User: What surface does the binder cover on this target, a Rieske domain-containing protein from Agrilactobacillus? The binder is an 82-residue minibinder.

Target: MADIPLKMGLEVQNGAQSMAIFKLSDTEVYAIGNICPHRQGPLADGMVTGKAVICPLHSWQISLLNGEPLLENAGKAGVPTYETIIEAGKLYVMVD

Starting binder: SKRLVIDIKNAYLFRFPVPGGMFINVFAKLKNGPPSDELIKRIRNIFEETKKEYPKASDYLEFRSVLKKRIKKLIEEEDAKQ

Folding the sequences together gives this model.
């Protein structure tokens, strides 16, 4: 089965929602808002480090767990997160 | 709660290094399995030609937009041929 490559982002648009999906293992997938809060860099193009993604424009680190900026940017605005379920080769994202 | 279902079957990610130490990721669904060597070569050619149009790191967002559109169009054309 063709899969999302590990530690690389998939950009998904659902109406006005732009989301970035990251697969860290066969059972560990995170979905967050795609638009970096700093200068709107596409987080889907970012580099994954641990459980965070580094924005491609200005290297803000954003937690995949809760969407919040890390390190020197902690406490600033973050991105939304979405619950994910992997089942039978399909990815389900809760998009309330 | 509402659910969005994303079918990841037959989907492939192409990753391109671009000026400024950044990358562009292009996600594409292919109807007929993994991309052929010929399709990969054509995708690479599109990347190299588009890169010439956007040589500066500051062009990243426009380069990204144009590259994704061109690759998507190529893949749609290849899928139509079988």
């Amino acid at each position: 089965m063709a899969d999302i490559p590990l530690k690389m982002g998939l950009e998904v648009q659902n109406g006005a929602q732009s989301m970035a999906i990251f697969k860290l293992s066969d059972t560990e997938v995170y979905a967050i808002g795609n638009i970096c809060p700093h200068r709107q860099g596409p987080l889907a193009d970012g580099m994954v480090t641990g459980k965070a993604v580094i924005c491609p424009l200005h290297s803000w680190q954003i937690s995949l767990l809760n969407g919040e900026p890390l390190l020197e940017n902690a406490g600033k605005a973050g991105v939304p997160t979405y619950e994910t379920i992997i089942e039978a080769g399909k990815l389900y994202v809760m998009v309330d | 709660s509402k659910r969005l279902v994303i079918d990841i079957k037959n989907a492939y990610l192409f990753r391109f290094p671009v000026p400024g130490g950044m990358f562009i990721n292009v996600f594409a669904k292919l109807k007929n399995g993994p991309p052929s060597d010929e399709l990969i070569k054509r995708i690479r050619n599109i990347f190299e030609e588009t890169k010439k149009e956007y040589p500066k790191a500051s062009d990243y967002l426009e380069f990204r937009s144009v590259l994704k559109k061109r690759i998507k169009k190529l893949i749609e054309e290849e899928d139509a041929k079988q």

Advisor: The site spans strands near both ends of the target chain, neighbouring loops and a short helix. All structures and outcomes here are computed predictions, untested by experiment. Each mutant is compared with the baseline, the best design so far.

User: How would binding shift with N25R in the binder's third strand, plus Y60L and R64A in its second helix?

Advisor: It would likely weaken, so the starting design stays. Neither version is placed reliably on the target, so contacts cannot explain the difference.

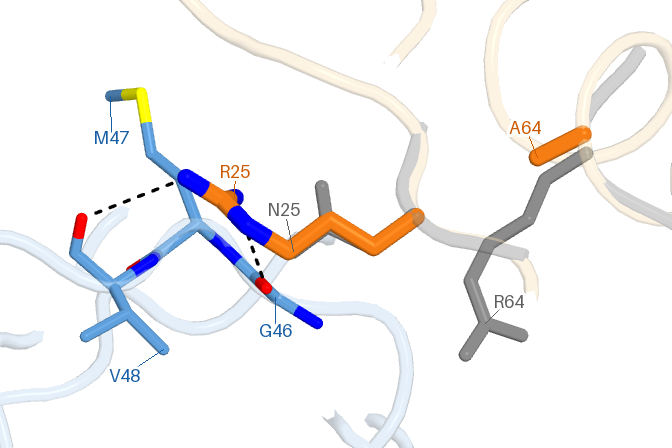
N25R and R64A near target G46, M47 and V48, with the old binder overlaid on the new pose, old side chains gray, new ones orange and target residues blue. Each close-up shows one of several predicted models, with close polar atoms joined by dashes; the text counts only contacts that most of the models share.

User: True or false: with S1G at its N-terminus, the binder no longer binds as well as the baseline.

Advisor: False; it is predicted to bind about as well. Removing the serine side chain leaves the placement uncertain, and the baseline stands.

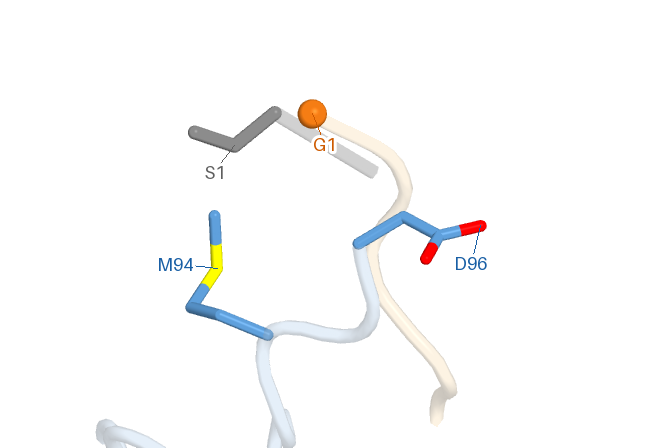
S1G beside target M94 and D96.

User: Does F27W, in the third strand, improve recognition of the target?

Advisor: Yes, predicted recognition improves, and this becomes the baseline. The binder now has a credible pose, with W27 lying against target P5 and L10 and hydrogen bonding to the G9 backbone. Tryptophan offers a broader ring than phenylalanine and an NH donor, and both plausibly help anchor it.

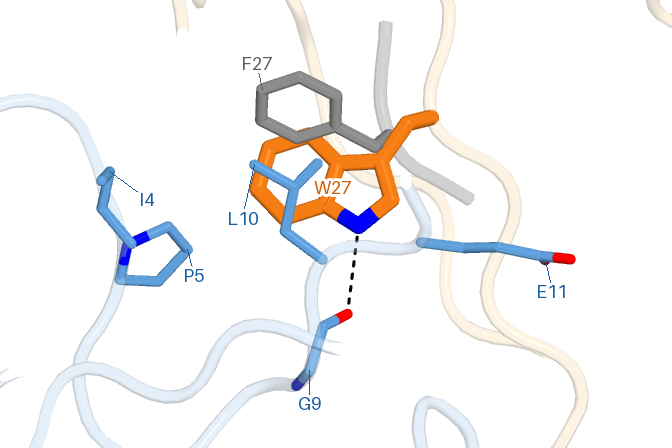
F27W among target I4, P5, G9, L10 and E11.

User: Is complex formation favoured or disfavoured by W27H at that same position?

Advisor: Strongly disfavoured in the prediction, so W27 stays. The pose that held it against target P5, G9 and L10 gives way to uncertainty. Histidine can also donate a hydrogen bond, which suggests that tryptophan's reach and nonpolar area matter.

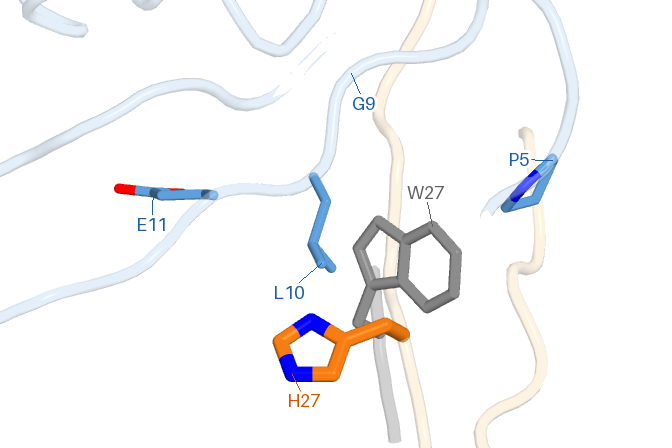
W27H near target P5, G9, L10 and E11.

User: We are deciding which designs to keep. Should V5P, in the first strand, bind worse than the baseline?

Advisor: No, it is expected to bind better, and it is carried forward. Proline rests on target Y92, as valine does. Binder R3 gains contact with target I85, while binder N25 loses its hydrogen bond to the target A44 backbone. Proline restricts the backbone and may hold this strand in a suitable shape.

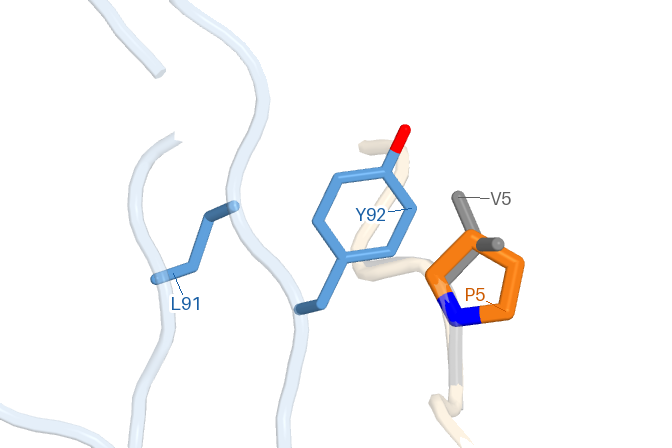
V5P beside target L91 and Y92.

User: What would S1Q, at the N-terminus, do to binding?

Advisor: Binding would probably not shift, so the baseline is unchanged. Serine only grazes target M94, V95 and D96, while the longer glutamine settles against M94 and V95 without evident benefit.

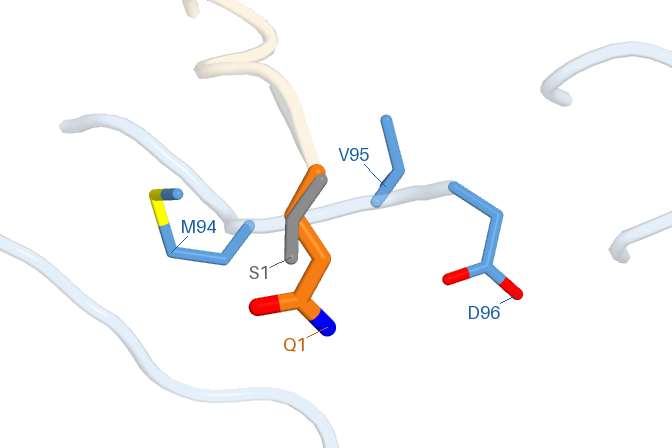
S1Q near target M94, V95 and D96.

User: True or false: I8T, in the loop after the first strand, leaves the binder holding less well.

Advisor: False; modelled binding is about equal, and the baseline stays. Isoleucine touches target D3, I4 and L10, while the smaller, more polar threonine keeps only I4. The extra nonpolar contact seems dispensable.

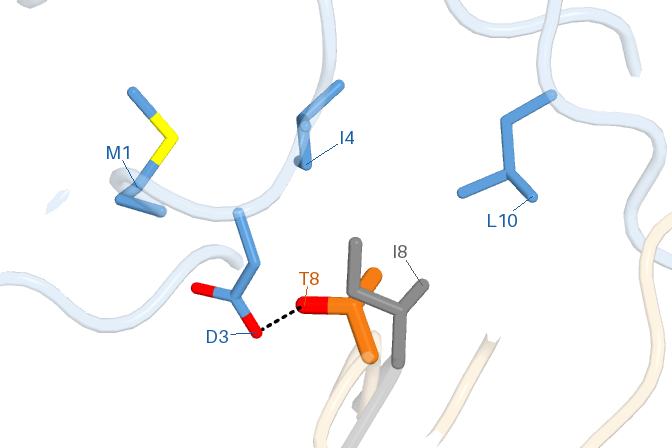
I8T with target M1, D3, I4 and L10.

User: Is recognition improved by I6A in that loop, F23I in the third strand and L61N in the second helix?

Advisor: No, predicted recognition worsens sharply, and the mutant is dropped. Binder I6 fits among target V12, I21, L91 and V93; alanine keeps the backbone hydrogen bond to L91 but touches only that residue. N61 trades leucine's contact with target L57 for a hydrogen bond to the Q40 backbone. Position 23 skims target D45 either way. Lost hydrophobic packing is a likely cause, though no mutation is isolated.

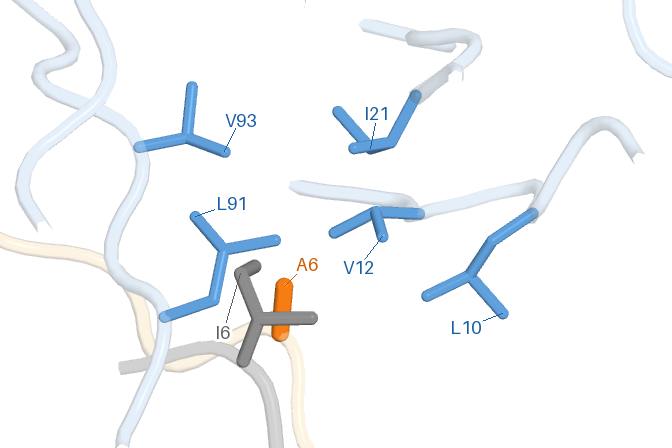
I6A facing target L10, V12, I21, L91 and V93.

User: Do P19K in a loop, with M22K and W27I in the third strand, favour or disfavour the complex?

Advisor: They are predicted to disfavour it, so none is kept. I27 still meets target L10 but loses tryptophan's contact with P5 and its hydrogen bond to the G9 backbone. Position 22 moves from target P56 to L57, bringing a charge near nonpolar surface, and position 19 has no lasting contact either way. Losing the indole may hurt, but the lysines could also contribute.

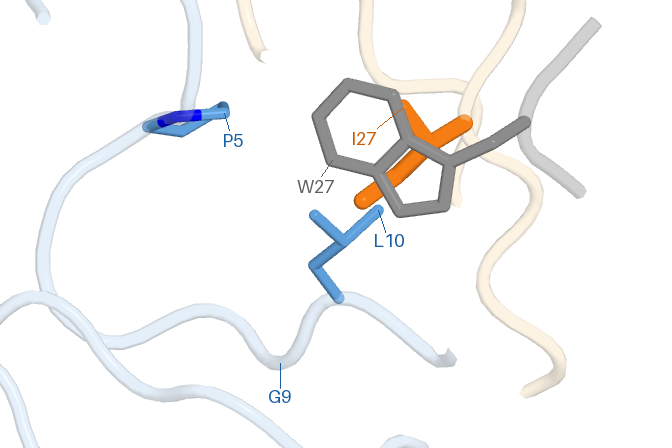
W27I near target P5, G9 and L10.

User: Should a mutant combining S1Q and I8T with L13Y, in the second strand, bind worse than the baseline?

Advisor: No, it is predicted to bind far better and becomes the baseline. Leucine 13 touches target M8, whereas tyrosine's larger ring spans P5, M8 and L10. Binder Q1 lies against target M94 and V95, and binder T8 hydrogen bonds to target D3 while touching I4.

Binder W27 leaves target P5 and switches its backbone partner from G9 to E11. Binder N25 gains contact with target M8 and regains its bond to the A44 backbone. Since S1Q and I8T each change little alone, L13Y is the likeliest driver, although the mutations may cooperate.

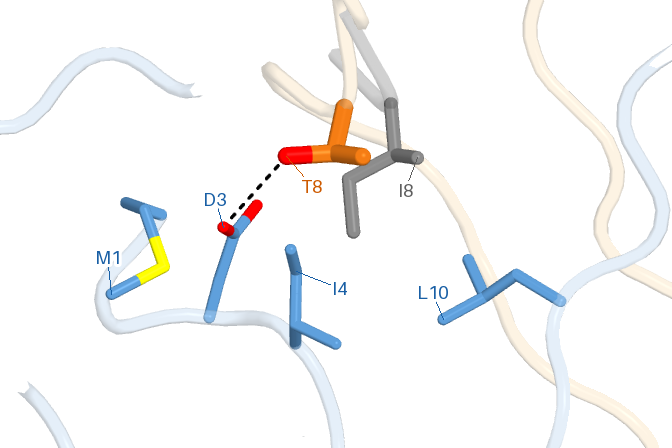
I8T, one of the combined mutations, with target M1, D3, I4 and L10.

User: How would binding respond to Q1W at the N-terminus and L4I in the first strand?

Advisor: It would likely weaken greatly, so the baseline holds. W1 keeps contact with target M94 but loses V95. Isoleucine 4 retains leucine's contacts with target N14 and V95 and its backbone bond to V93, adding packing against V93. Binder Y60 loses contact with target D45. These modest changes do not readily explain so large a drop.

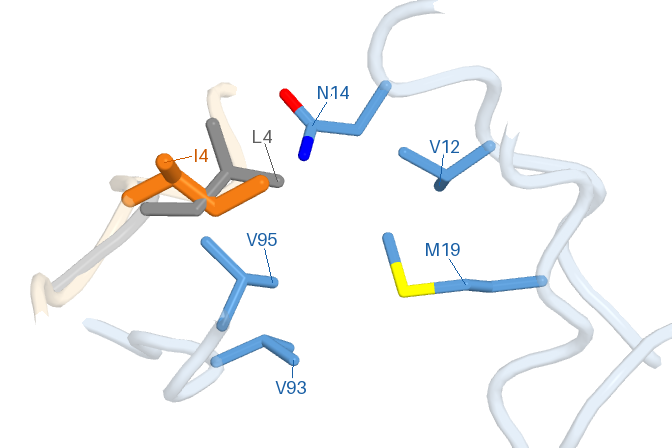
L4I among target V12, N14, M19, V93 and V95.

User: True or false: A57P, in the second helix, makes the binder bind less well.

Advisor: False; computed binding is much the same, and it is not adopted. Neither residue has a persistent target contact. Proline often disrupts helices, but appears tolerated here.

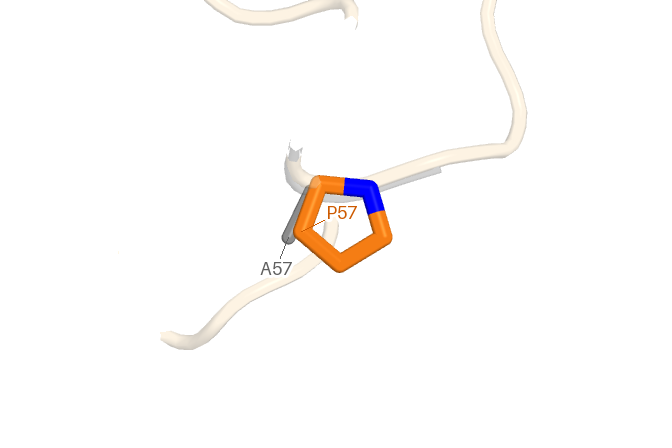
A57P, with no target residue close enough to be drawn.

User: Does V26I in the third strand, with L61M and K68S in the second helix, improve recognition?

Advisor: No, modelled recognition is much worse, and the mutant is set aside. Serine cannot maintain binder K68's salt bridge with target E11. M61 touches target P42 and L57 just as leucine does, while I26 loses valine's faint contact with target M8. Binder W27 also loses its bond to the target E11 backbone. Weaker anchoring around E11 is a plausible but unisolated cause.

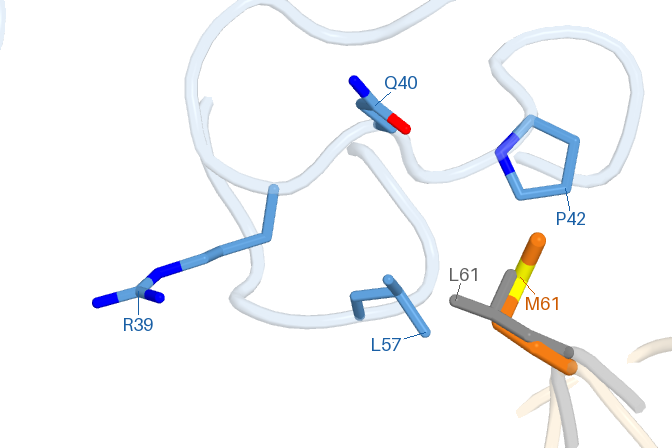
L61M near target R39, Q40, P42 and L57.

User: Is complex formation favoured or disfavoured by K2E in the first strand and F14Y in the second?

Advisor: Neither, according to the prediction, so the baseline remains. Position 2 keeps its backbone hydrogen bond with target V95, which may be why reversing its charge is tolerated. Either aromatic ring at position 14 only brushes target M8.

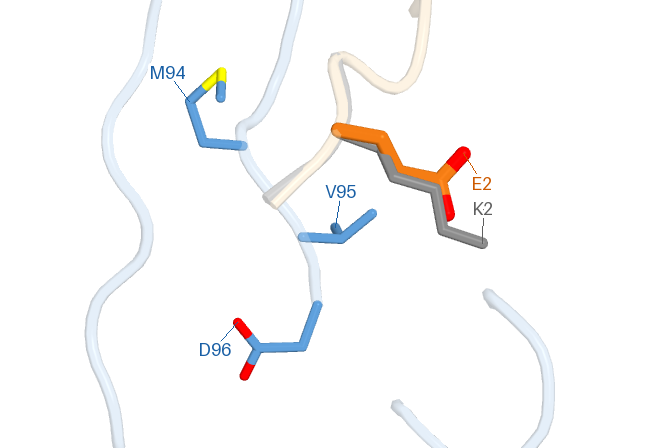
K2E beside target M94, V95 and D96.

User: Should we expect worse binding from Q1P at the N-terminus, with A57P and K68I in the second helix?

Advisor: Yes, far worse in the prediction, so it is discarded. P1 loosens glutamine's contact with target M94 and V95, and position 57 still makes no stable contact. Nonpolar I68 loses the salt bridge to target E11, and binder W27 again loses its bond to that residue's backbone. A57P is neutral alone, pointing toward the other mutations. Both mutants lacking K68 fare badly, which implicates the lysine without proving it.

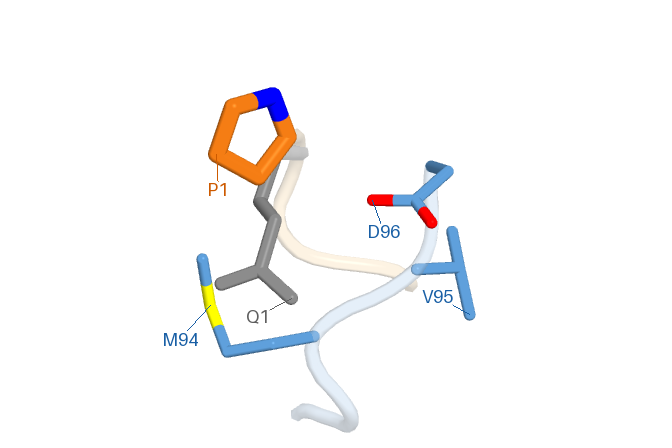
Q1P near target M94, V95 and D96.

User: Which way would binding move with T8G in the loop and W27I in the third strand?

Advisor: It would probably weaken, leaving the baseline in place. G8 hydrogen bonds to target D3 through its backbone but loses threonine's contact with I4. I27 touches target L10, yet has no side-chain donor to replace tryptophan's bond to the E11 backbone. Either loss could matter.

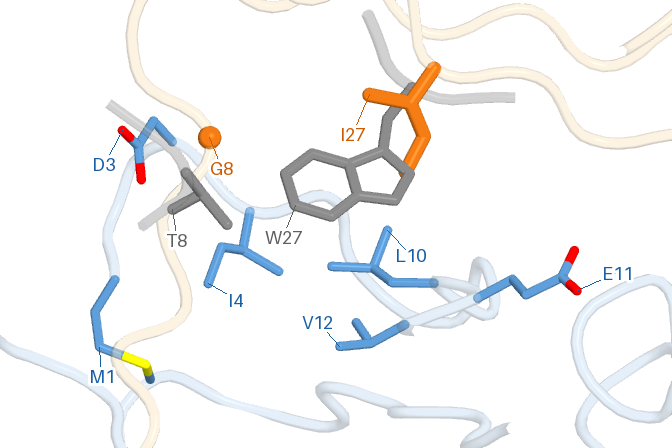
T8G and W27I with target M1, D3, I4, L10, E11 and V12.

User: True or false: with R64K in the second helix, the binder no longer matches the baseline.

Advisor: True; it is predicted to bind much less well, so R64 stays. Lysine preserves the salt bridges to target E11 and D45 and the packing against P42 and D45. The losses lie elsewhere: binder Y13, N25 and W27 give up contacts with target L10, M8 and the E11 backbone, respectively. Arginine's broad, flat guanidinium group may hold the acids in a geometry that supports the surrounding interface.

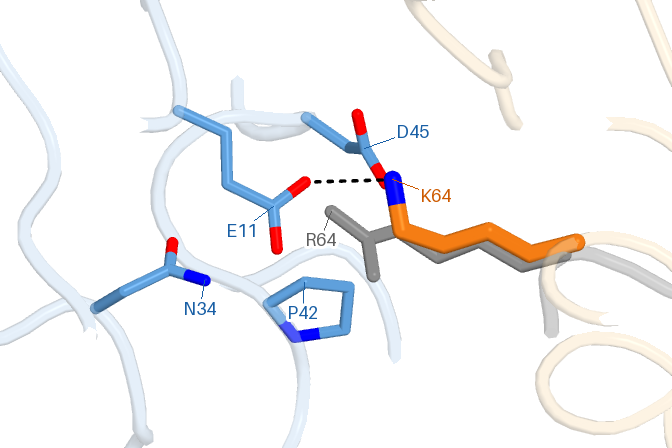
R64K among target E11, N34, P42 and D45.

User: Do K2R in the first strand and A28V in the third improve recognition?

Advisor: Yes, predicted recognition improves, and both are kept. R2 retains the backbone bond to target V95, now also rests against it, and hydrogen bonds to target N14. Position 28 has no steady contact before or after. Arginine's reach offers the visible explanation, but valine's preference for strands could also help.

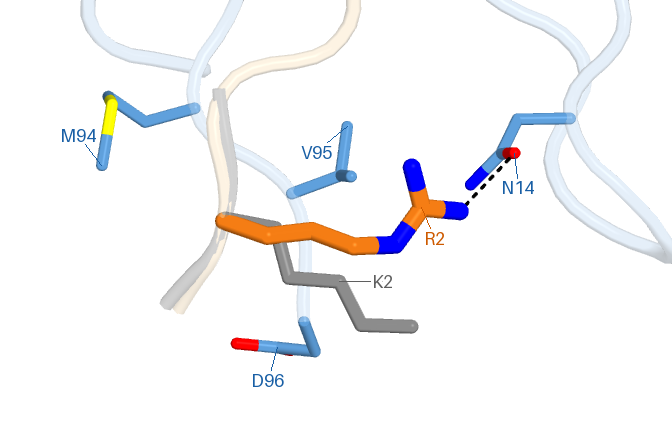
K2R with target N14, M94, V95 and D96.

User: Which design comes out best overall?

Advisor: That last mutant, carrying S1Q, K2R, V5P, I8T, L13Y, F27W and A28V. It has a confidently modelled interface and is predicted to bind far better than the start.

Its sequence is: QRRLPIDTKNAYYFRFPVPGGMFINVWVKLKNGPPSDELIKRIRNIFEETKKEYPKASDYLEFRSVLKKRIKKLIEEEDAKQ

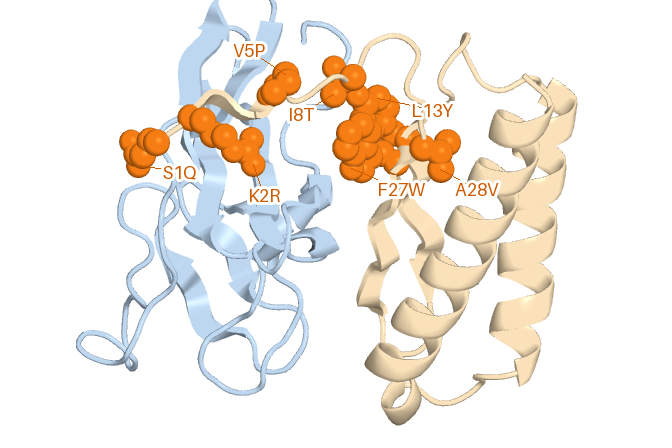
The final complex, with the target pale blue, the binder pale orange and side chains that differ from the start as orange spheres.

User: What does this target want from a binder?

Advisor: The predictions favor a strand paired with the target's C-terminal strand, with binder R2, L4 and I6 bonding to the backbones of target V95, V93 and L91. Along it, they favor proline at 5 against target Y92 and a sizeable hydrophobic side chain at 6. Binder R2 reaches target N14, and binder R3 pairs with target E87.

Over target P5, M8 and L10, they favor large aromatics, with tyrosine at 13 and tryptophan at 27, whose NH can reach the target backbone. From the helix, they favor arginine at 64 between target E11 and D45, probably supported by lysine at 68, with binder Y60 and L61 covering target P42 and L57.

The clearest things to avoid are histidine at 27 and lysine at 64. Shrinking I6, making L61 polar, removing K68's charge, putting isoleucine at 27 and pairing Q1W with L4I also look unfavourable, though that evidence comes only from combined mutations.